Changing a nanobody against a BolA-like protein

A methionine, on the loop between a helix and a strand, lay at the heart of this site on a eukaryotic BolA-like protein. The binder was a nanobody. Every structure and every effect on binding here was a computed judgement, not a measurement.

The target sequence: MATETISAAQPVEHAIKAKLTALLMPSELTITNDSWQHRHHAPMRAQGGGSGETHFTVKVISEAFHGKSSMQRHRMIYAALSDEFQNGLHALSLHTKTPQESQKASDAQSS

The starting binder: ELQLVESGGGLVQAGGSLTVSCAASGFTFSNSVSGWSRQAPGKERELVAAISSGGSTNYADTVKGRFTISRDNAKNTLYLQMNSLKPEDTAMYYCAKARYSGSTYRRYWGQGTQVTVSG

Predicted structure:
């Protein structure tokens, strides 16, 4: 199996990467584990043993978002990750753009 | 070094069928996500189909039931079988491959093969 060095200690992040790549074939995909921001608020054990992988920020740029509202884009992502939400994933912060939307933001900053 | 080369495009009548294929060098299709995108004149590129390393497939709603993505790992070749073609399927079709390298996501695609569907 040709794998990155991602170990069993990061199975949720690995699943997010794999599933969103297959769903969207994005031009950019950045995933940040934000779980450390929420460790002190709730017992992680109540969430099925607490893997340290409960909260993520996902930035994704994909042509698959063309013609879709932010709500539609978020729904397709949440549906793709339903297993992960059943098994400890608590929240995603999603930033979804088409390449055109991303290019407009870049042009405004570099002009 | 890393190349994706599409072939099999052409002119086909509406209602007809066509298979496009993609040969890879410097890549192995079986260890990553691979797929097809298309771009019609005057439109943005759109994802058509993808296949995961484990063989799970995903299709755009506009092609479900008509198109089938498949992969031949022995030949290191990706296929798209297109049935019941419509004029709106006319586009340049691009083979694509995506994976993480460390923490970095990368997507590659080829030069494309033209599919033209006439009435």
């Amino acid at each position: 199996m040709a794998t990155e060095t991602i170990s069993a200690a990061q199975p949720v992040e690995h699943a997010i990467k794999a599933k969103l790549t297959a769903l969207l074939m994005p031009s950019e995909l950045t995933i940040t584990n934000d779980s450390w921001q929420h460790r002190h608020h709730a017992p992680m054990r109540a969430q099925g043993g607490g893997s340290g992988e409960t909260h993520f920020t996902v930035k994704v740029i994909s042509e698959a978002f063309h013609g879709k509202s932010s709500m539609q884009r978020h729904r397709m992502i949440y549906a793709a990750l339903s297993d992960e939400f059943q098994n400890g994933l608590h929240a995603l912060s999603l930033h979804t753009k088409t390449p055109q939307e991303s290019q407009k933001a870049s042009d405004a900053q570099s002009s | 070094e890393l190349q994706l080369v599409e072939s099999g495009g052409g002119l086909v009548q509406a209602g007809g069928s066509l298979t496009v294929s993609c040969a890879a060098s410097g890549f192995t299709f079986s260890n990553s996500v691979s797929g097809w995108s298309r771009q019609a004149p005057g439109k943005e590129r759109e994802l058509v189909a993808a296949i995961s390393s484990g063989g799970s497939t995903n299709y755009a709603d506009t092609v479900k039931g008509r198109f089938t993505i498949s992969r031949d790992n022995a030949k290191n070749t990706l296929y798209l079988q297109m049935n019941s073609l419509k004029p709106e399927d006319t586009a340049m079709y691009y083979c694509a491959k995506a994976r993480y390298s460390g923490s970095t996501y990368r997507r590659y695609w080829g030069q494309g093969t033209q599919v033209t569907v006439s009435g």

Numbering ran sequentially along each chain, not by an antibody scheme. That methionine was the target's Met25, with Lys17, Ala18, Thr21 and Ala22 on the helix before it and Ser27 to Thr30 on the strand after it. Each variant was made from the best binder so far, the parent sequence.

We begin with Val33 to His in CDR1 and Tyr105 to Thr in CDR3. The valine had touched target Thr21, Ala22 and Met25, and the tyrosine Thr21, Pro26, Glu28 and Leu29. This variant was predicted to bind less tightly than the parent sequence and was dropped. No reliable pose emerged to show which change was responsible.

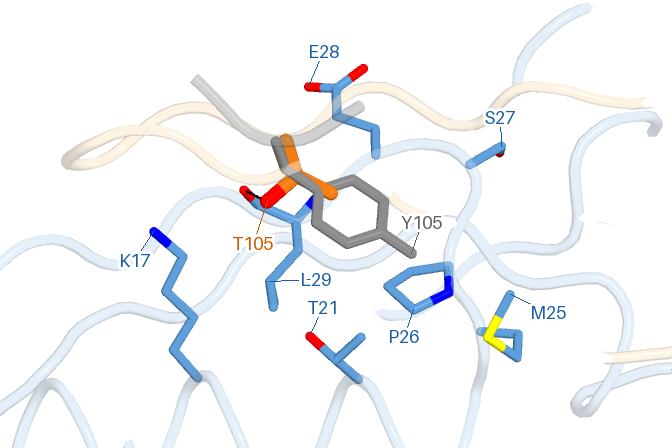
Binder Tyr105 (gray) to Thr (orange), with target residues including Thr21, Pro26 and Leu29 in blue. In every panel, a dashed line is a polar contact in that particular model; a bond that most other predictions lack is treated as absent in the text.

Next came Ala98 to Val with Arg107 to Asp, both in CDR3. The alanine had grazed target Thr21 and Met25; the arginine had hydrogen-bonded to the Met25 backbone and formed a salt bridge with Glu63. This binder engaged the target far less tightly in the prediction and could not be placed with confidence. An acid facing Glu63 plausibly turned attraction into repulsion, though the valine may have contributed.

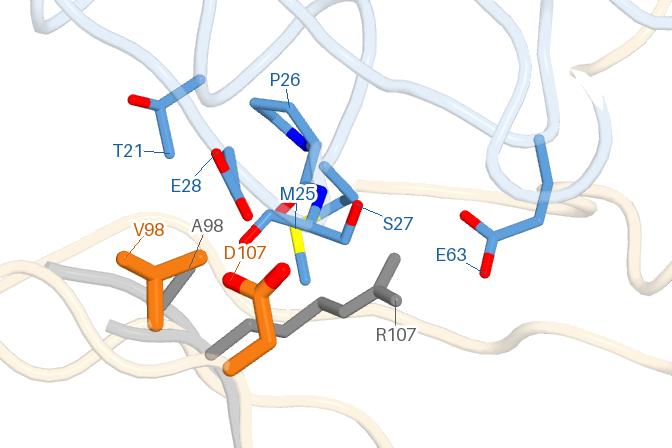
Arg107 to Asp and Ala98 to Val, laid onto the earlier pose near target Met25 and Glu63.

Ser34 to Met was paired with Tyr100 to Ser. The serine had brushed target Met25, while the tyrosine had touched Lys17 and hydrogen-bonded to the Leu29 backbone. The target was expected to be held about equally tightly, so the parent sequence stayed. Met34 hardly reached Met25, and Ser100 kept only Lys17, suggesting that the link to Leu29 was dispensable.

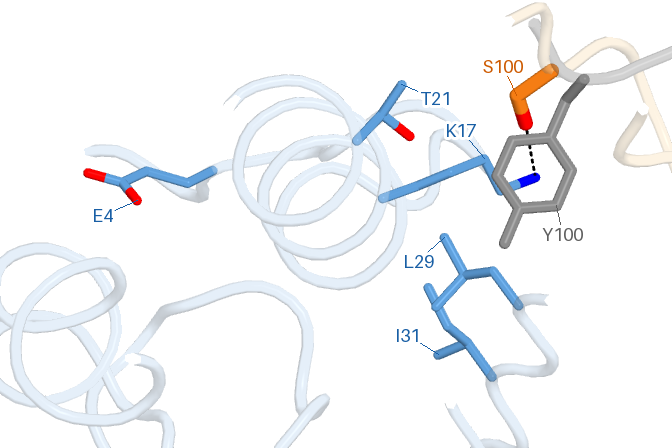
Tyr100 to Ser, beside target Lys17 and Leu29.

Another variant changed that same Tyr100 to Ile, along with Ser32 to Asp, where the serine had no lasting target contact. It was a keeper, with better predicted binding. Ile100 rested against target Lys17 and Thr21, and Asp32 made no steady contact. The branched hydrocarbon may have suited the helix face, but the two changes were not separated.

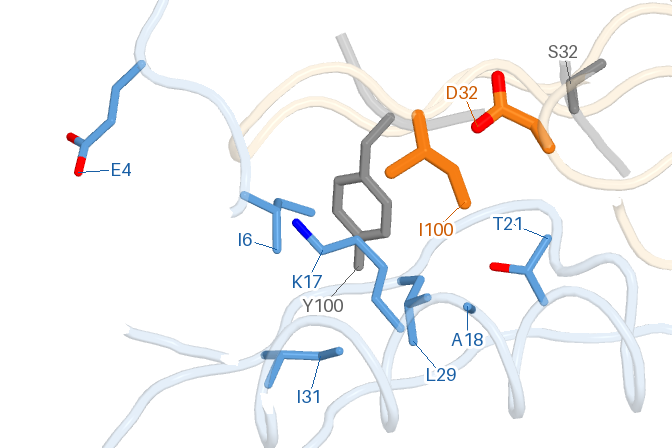
Tyr100 to Ile and Ser32 to Asp, near target Lys17, Ala18 and Thr21.

In CDR2, Ser52 to Thr altered a residue that had only skimmed target Ala22. With threonine in place, the binder outperformed the parent sequence in the prediction, and the change was carried forward. Thr52 lightly touched Ala18 and Ala22. Elsewhere, binder Asn58 gained a hydrogen bond to the Ala22 backbone and binder Ala96 met Met25, so the added methyl perhaps helped the whole face settle.

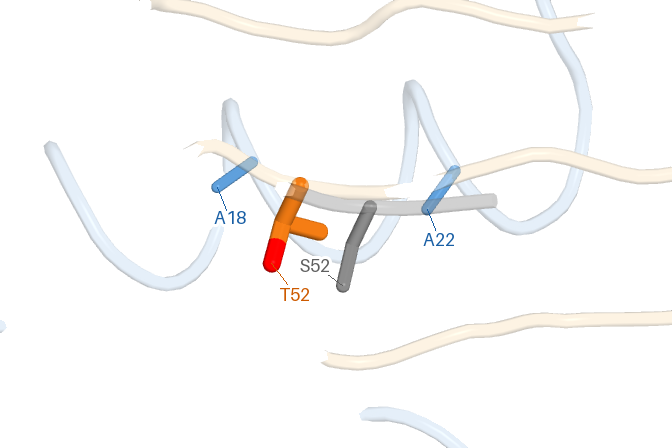
Ser52 to Thr, beside target Ala18 and Ala22.

Then came Asn58 to Thr and Arg107 to Lys. The asparagine had lain against target Ala22 and Leu23, and the arginine had spanned Met25 to Ser27 and reached Glu63. The computed verdict was much weaker binding. Both replacements kept their hydrogen bonds to the target backbone, but packing thinned and the salt bridge from position 107 vanished. Positive charge alone apparently did not reproduce arginine's contacts.

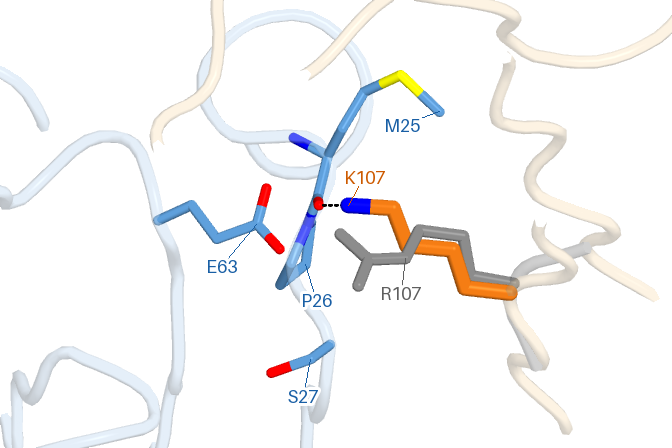
Arg107 to Lys, with target Met25, Pro26, Ser27 and Glu63.

Val33 to Ile and Ile100 to Glu both faced the target helix, where the old residues had covered Lys17, Thr21 and Ala22. This variant was predicted to bind far less tightly than the parent sequence. Its pose was uncertain, so crowding at 33 and lost hydrophobic contact at 100 were only possibilities.

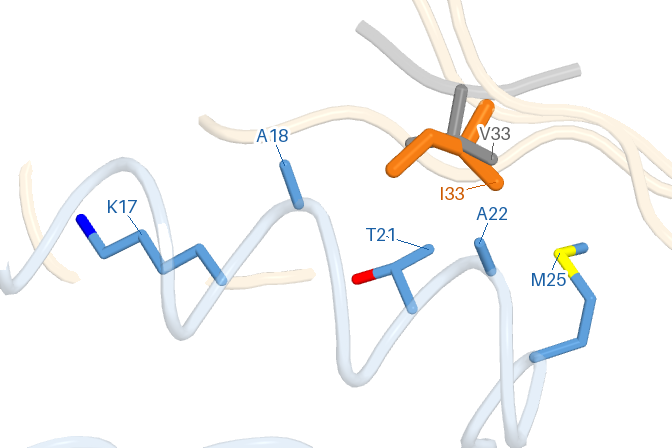
Val33 to Ile, near target Thr21, Ala22 and Met25.

Ile100 to Pro and Arg107 to Ala changed the residue on target Lys17 and Thr21 and the one linking the Met25 loop to Glu63. The binder bearing them engaged the target far more weakly, as modelled. Pro100 lost steady contact, while Ala107 kept Met25 and a backbone bond to Pro26 but no salt bridge. The pose shifted and contacts with target Ala22 fell away, suggesting that CDR3 helped position the other loops.

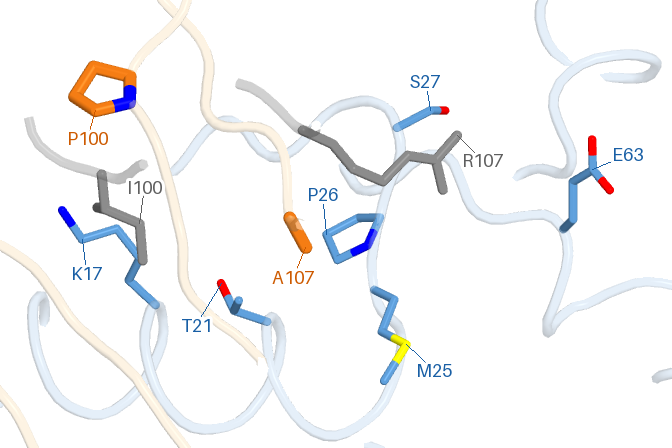
Arg107 to Ala and Ile100 to Pro, with target Lys17, Met25 and Glu63.

Val33 to Thr came with Ala98 to Met. The valine had rested on target Thr21 and Ala22, and the alanine had scarcely reached Thr21 and Met25. With these adopted, the target was expected to be held more tightly, and this became the parent sequence. Thr33 hydrogen-bonded to Thr21, Met98 lay across Thr21, Met25 and Pro26, and binder Asp32 gained a salt bridge to Lys17. Probably the hydroxyl found a partner without adding bulk while methionine filled spare room, though their shares were unknown.

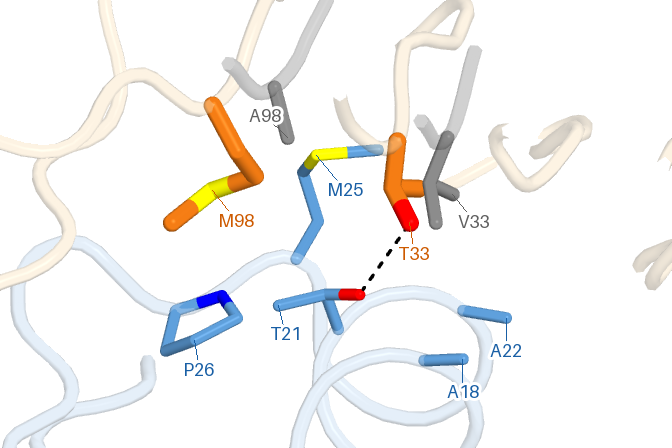
Val33 to Thr and Ala98 to Met, against target Thr21, Met25 and Pro26.

Thr33 to Val and Asn58 to Tyr replaced the residues hydrogen-bonded to target Thr21 and the Ala22 backbone. This variant was dropped, its predicted binding far worse. Val33 touched Thr21 and Ala22, and Tyr58 touched Ala22 and Leu23, but both hydrogen bonds were gone. Packing alone seemed a poor substitute.

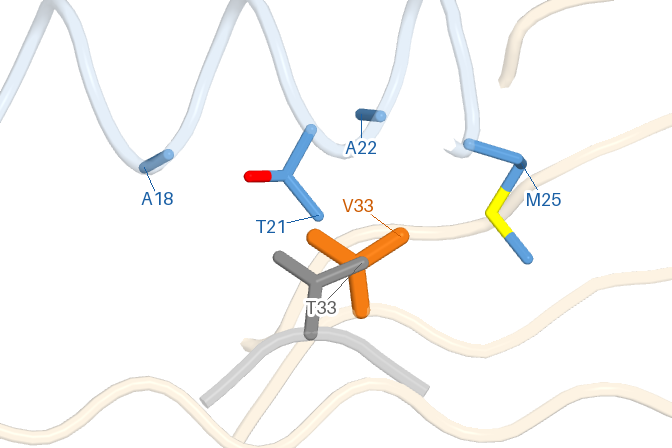
Thr33 to Val, beside target Thr21 and Ala22.

Met98 to Leu was combined with Thr104 to Pro. The methionine had covered target Thr21, Met25 and Pro26; the threonine had touched Glu28 and hydrogen-bonded to Thr30. With both in place, the binder fell far below the parent sequence in predicted binding. Leu98 reached only Thr21, and Pro104 lost the bond to Thr30. Either loss could have mattered.

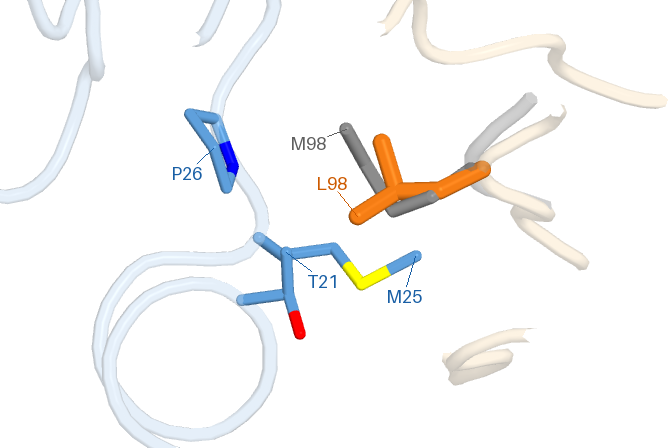
Met98 to Leu, with target Thr21, Met25 and Pro26.

Met98 to Leu then appeared with Arg107 to Met, both old residues having lain on the target's Met25 loop. The prediction was that this pair weakened binding. Leu98 again touched only Thr21, while Met107 retained Met25, Pro26 and a backbone bond to Ser27, without the Glu63 salt bridge. The smaller setback hinted that proline had added to the previous one.

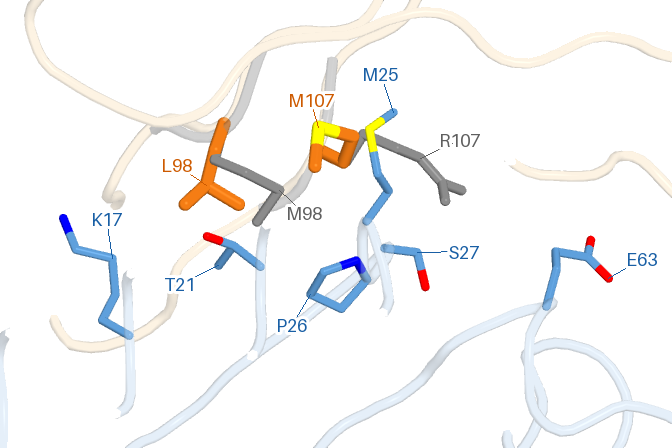
Arg107 to Met and Met98 to Leu, near target Thr21, Met25 and Glu63.

Thr104 to Pro and Arg106 to Tyr lay along the target strand, where the threonine had bonded to Thr30 and the arginine had formed a salt bridge with Glu28. This variant was predicted to bind far less tightly and had no dependable pose. A constrained backbone and a lost charge may have disrupted pairing with the strand.

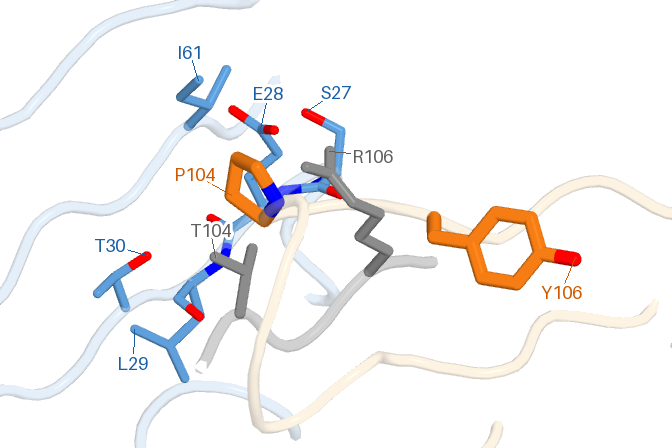
Thr104 to Pro and Arg106 to Tyr, laid onto the earlier pose beside target Glu28 and Thr30.

Asp32 to Glu and Thr52 to Val changed the partners of target Lys17 and Ala18. As modelled, this binder engaged the target about as tightly as the parent sequence, which was retained. Glu32 preserved the salt bridge and Val52 still met Ala18, so an acid and a small branched residue seemed sufficient.

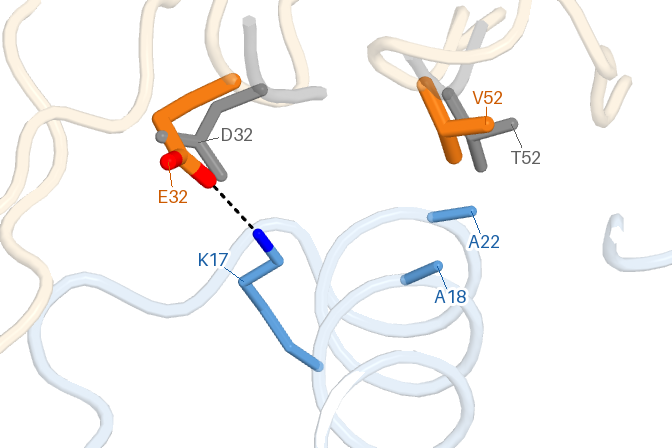
Thr52 to Val and Asp32 to Glu, with target Lys17, Ala18 and Ala22.

Thr33 to Tyr, on its own, replaced the hydrogen-bond partner of target Thr21. The expected result was a far weaker hold on the target. No trustworthy pose was found, but the ring was probably too large, consistent with the earlier variants carrying histidine or isoleucine there.

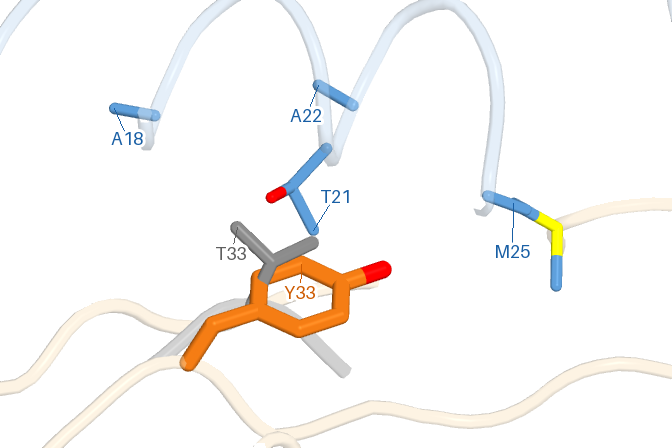
Thr33 to Tyr, near target Ala18, Thr21, Ala22 and Met25.

Arg107 to Leu isolated the residue running from target Met25 to Ser27 and out to Glu63. It was dropped for worse predicted binding. Leucine preserved the packing and the backbone bond to Ser27, but lost the Met25 hydrogen bond and the salt bridge, and binder Glu44 now sat close to the like-charged Glu63. Arginine's polar tip therefore seemed to matter beyond its hydrocarbon stem.

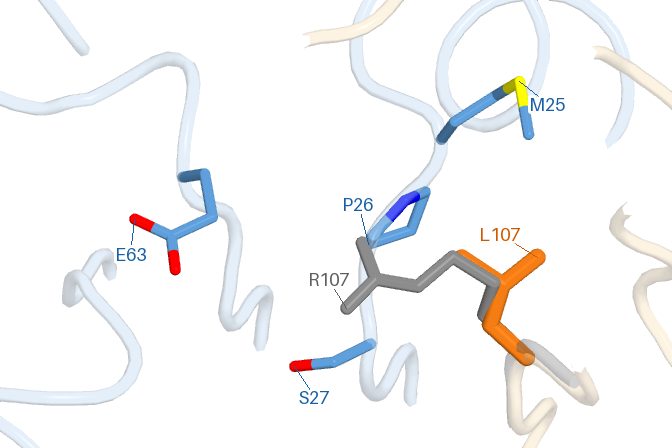
Arg107 to Leu, with target Met25, Pro26, Ser27 and Glu63.

Ala50 to Thr came with Tyr105 to Val. The alanine had touched target Ala22; the tyrosine had touched Lys17 and Leu29, pairing backbones with the latter. With these in place, the binder greatly underperformed the parent sequence in the prediction. Thr50 met Met25, Val105 kept only Lys17, and the pose shifted, breaking the polar links of binder Asp32 and Thr33. Added bulk at 50 or the missing ring could have unseated it.

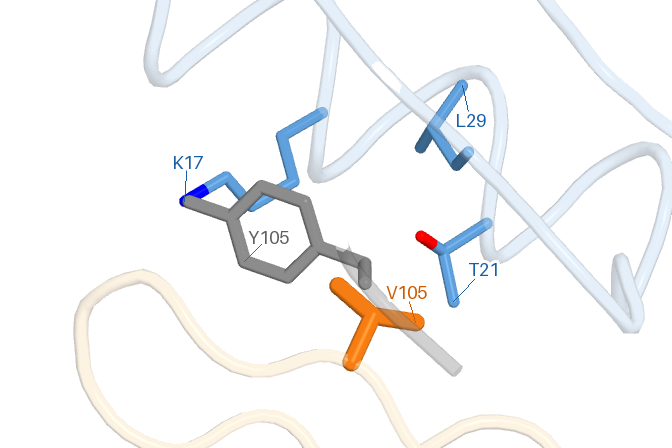
Tyr105 to Val, beside target Lys17, Thr21 and Leu29.

Ser53 to Ala and Asn58 to Pro altered a glancing contact with target His14 and the hydrogen bond to Ala22. The computed call was essentially unchanged binding, and neither was kept. Ala53 had no steady contact, while Pro58 rested on Ala22 without the bond, which suggested that this bond was not essential.

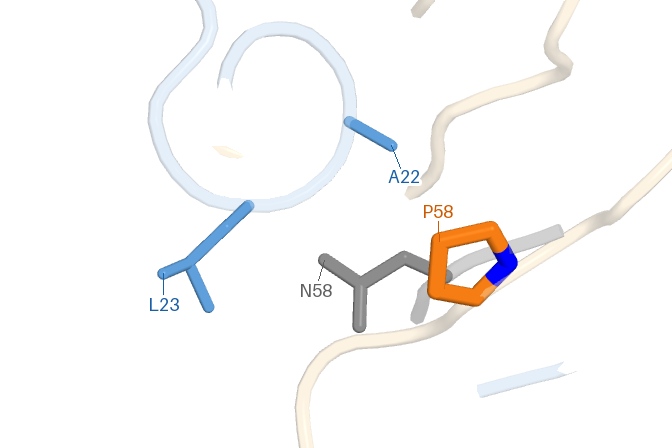
Asn58 to Pro, beside target Ala22 and Leu23.

The best design overall carried Ser32 to Asp, Val33 to Thr, Ser52 to Thr, Ala98 to Met and Tyr100 to Ile. It was predicted to bind far better than the start, with a confidently modelled interface.

Its sequence: ELQLVESGGGLVQAGGSLTVSCAASGFTFSNDTSGWSRQAPGKERELVAAITSGGSTNYADTVKGRFTISRDNAKNTLYLQMNSLKPEDTAMYYCAKMRISGSTYRRYWGQGTQVTVSG

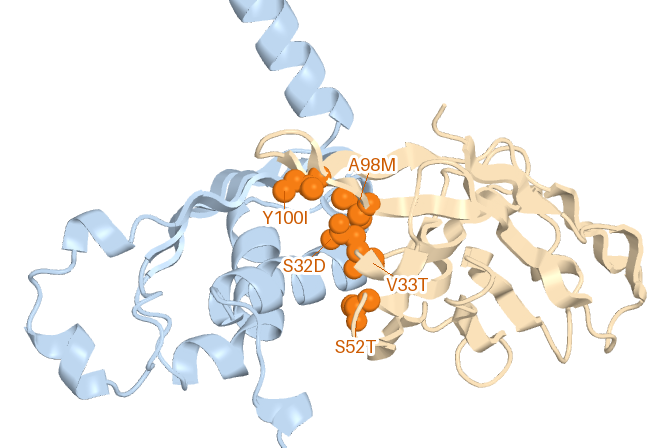
The final complex, target pale blue and binder pale orange, with side chains that differ from the start as orange spheres.

So what did this target want? At its Met25 loop, the predictions favored long binder side chains: methionine at 98 for hydrophobic reach, and arginine at 107 to combine packing with a salt bridge to Glu63. Against its helix, they favored an acid at 32 for Lys17, threonine at 33 for Thr21, and small residues at 50 and 52. Along its strand, they favored keeping binder Thr104, Tyr105 and Arg106 opposite Thr30, Leu29 and Glu28. The clearest things to avoid were a large ring at 33 and the loss of arginine at 107. Leucine at 98, proline at 104 and smaller residues at 105 also fared poorly in the predictions, though each was seen only alongside another change.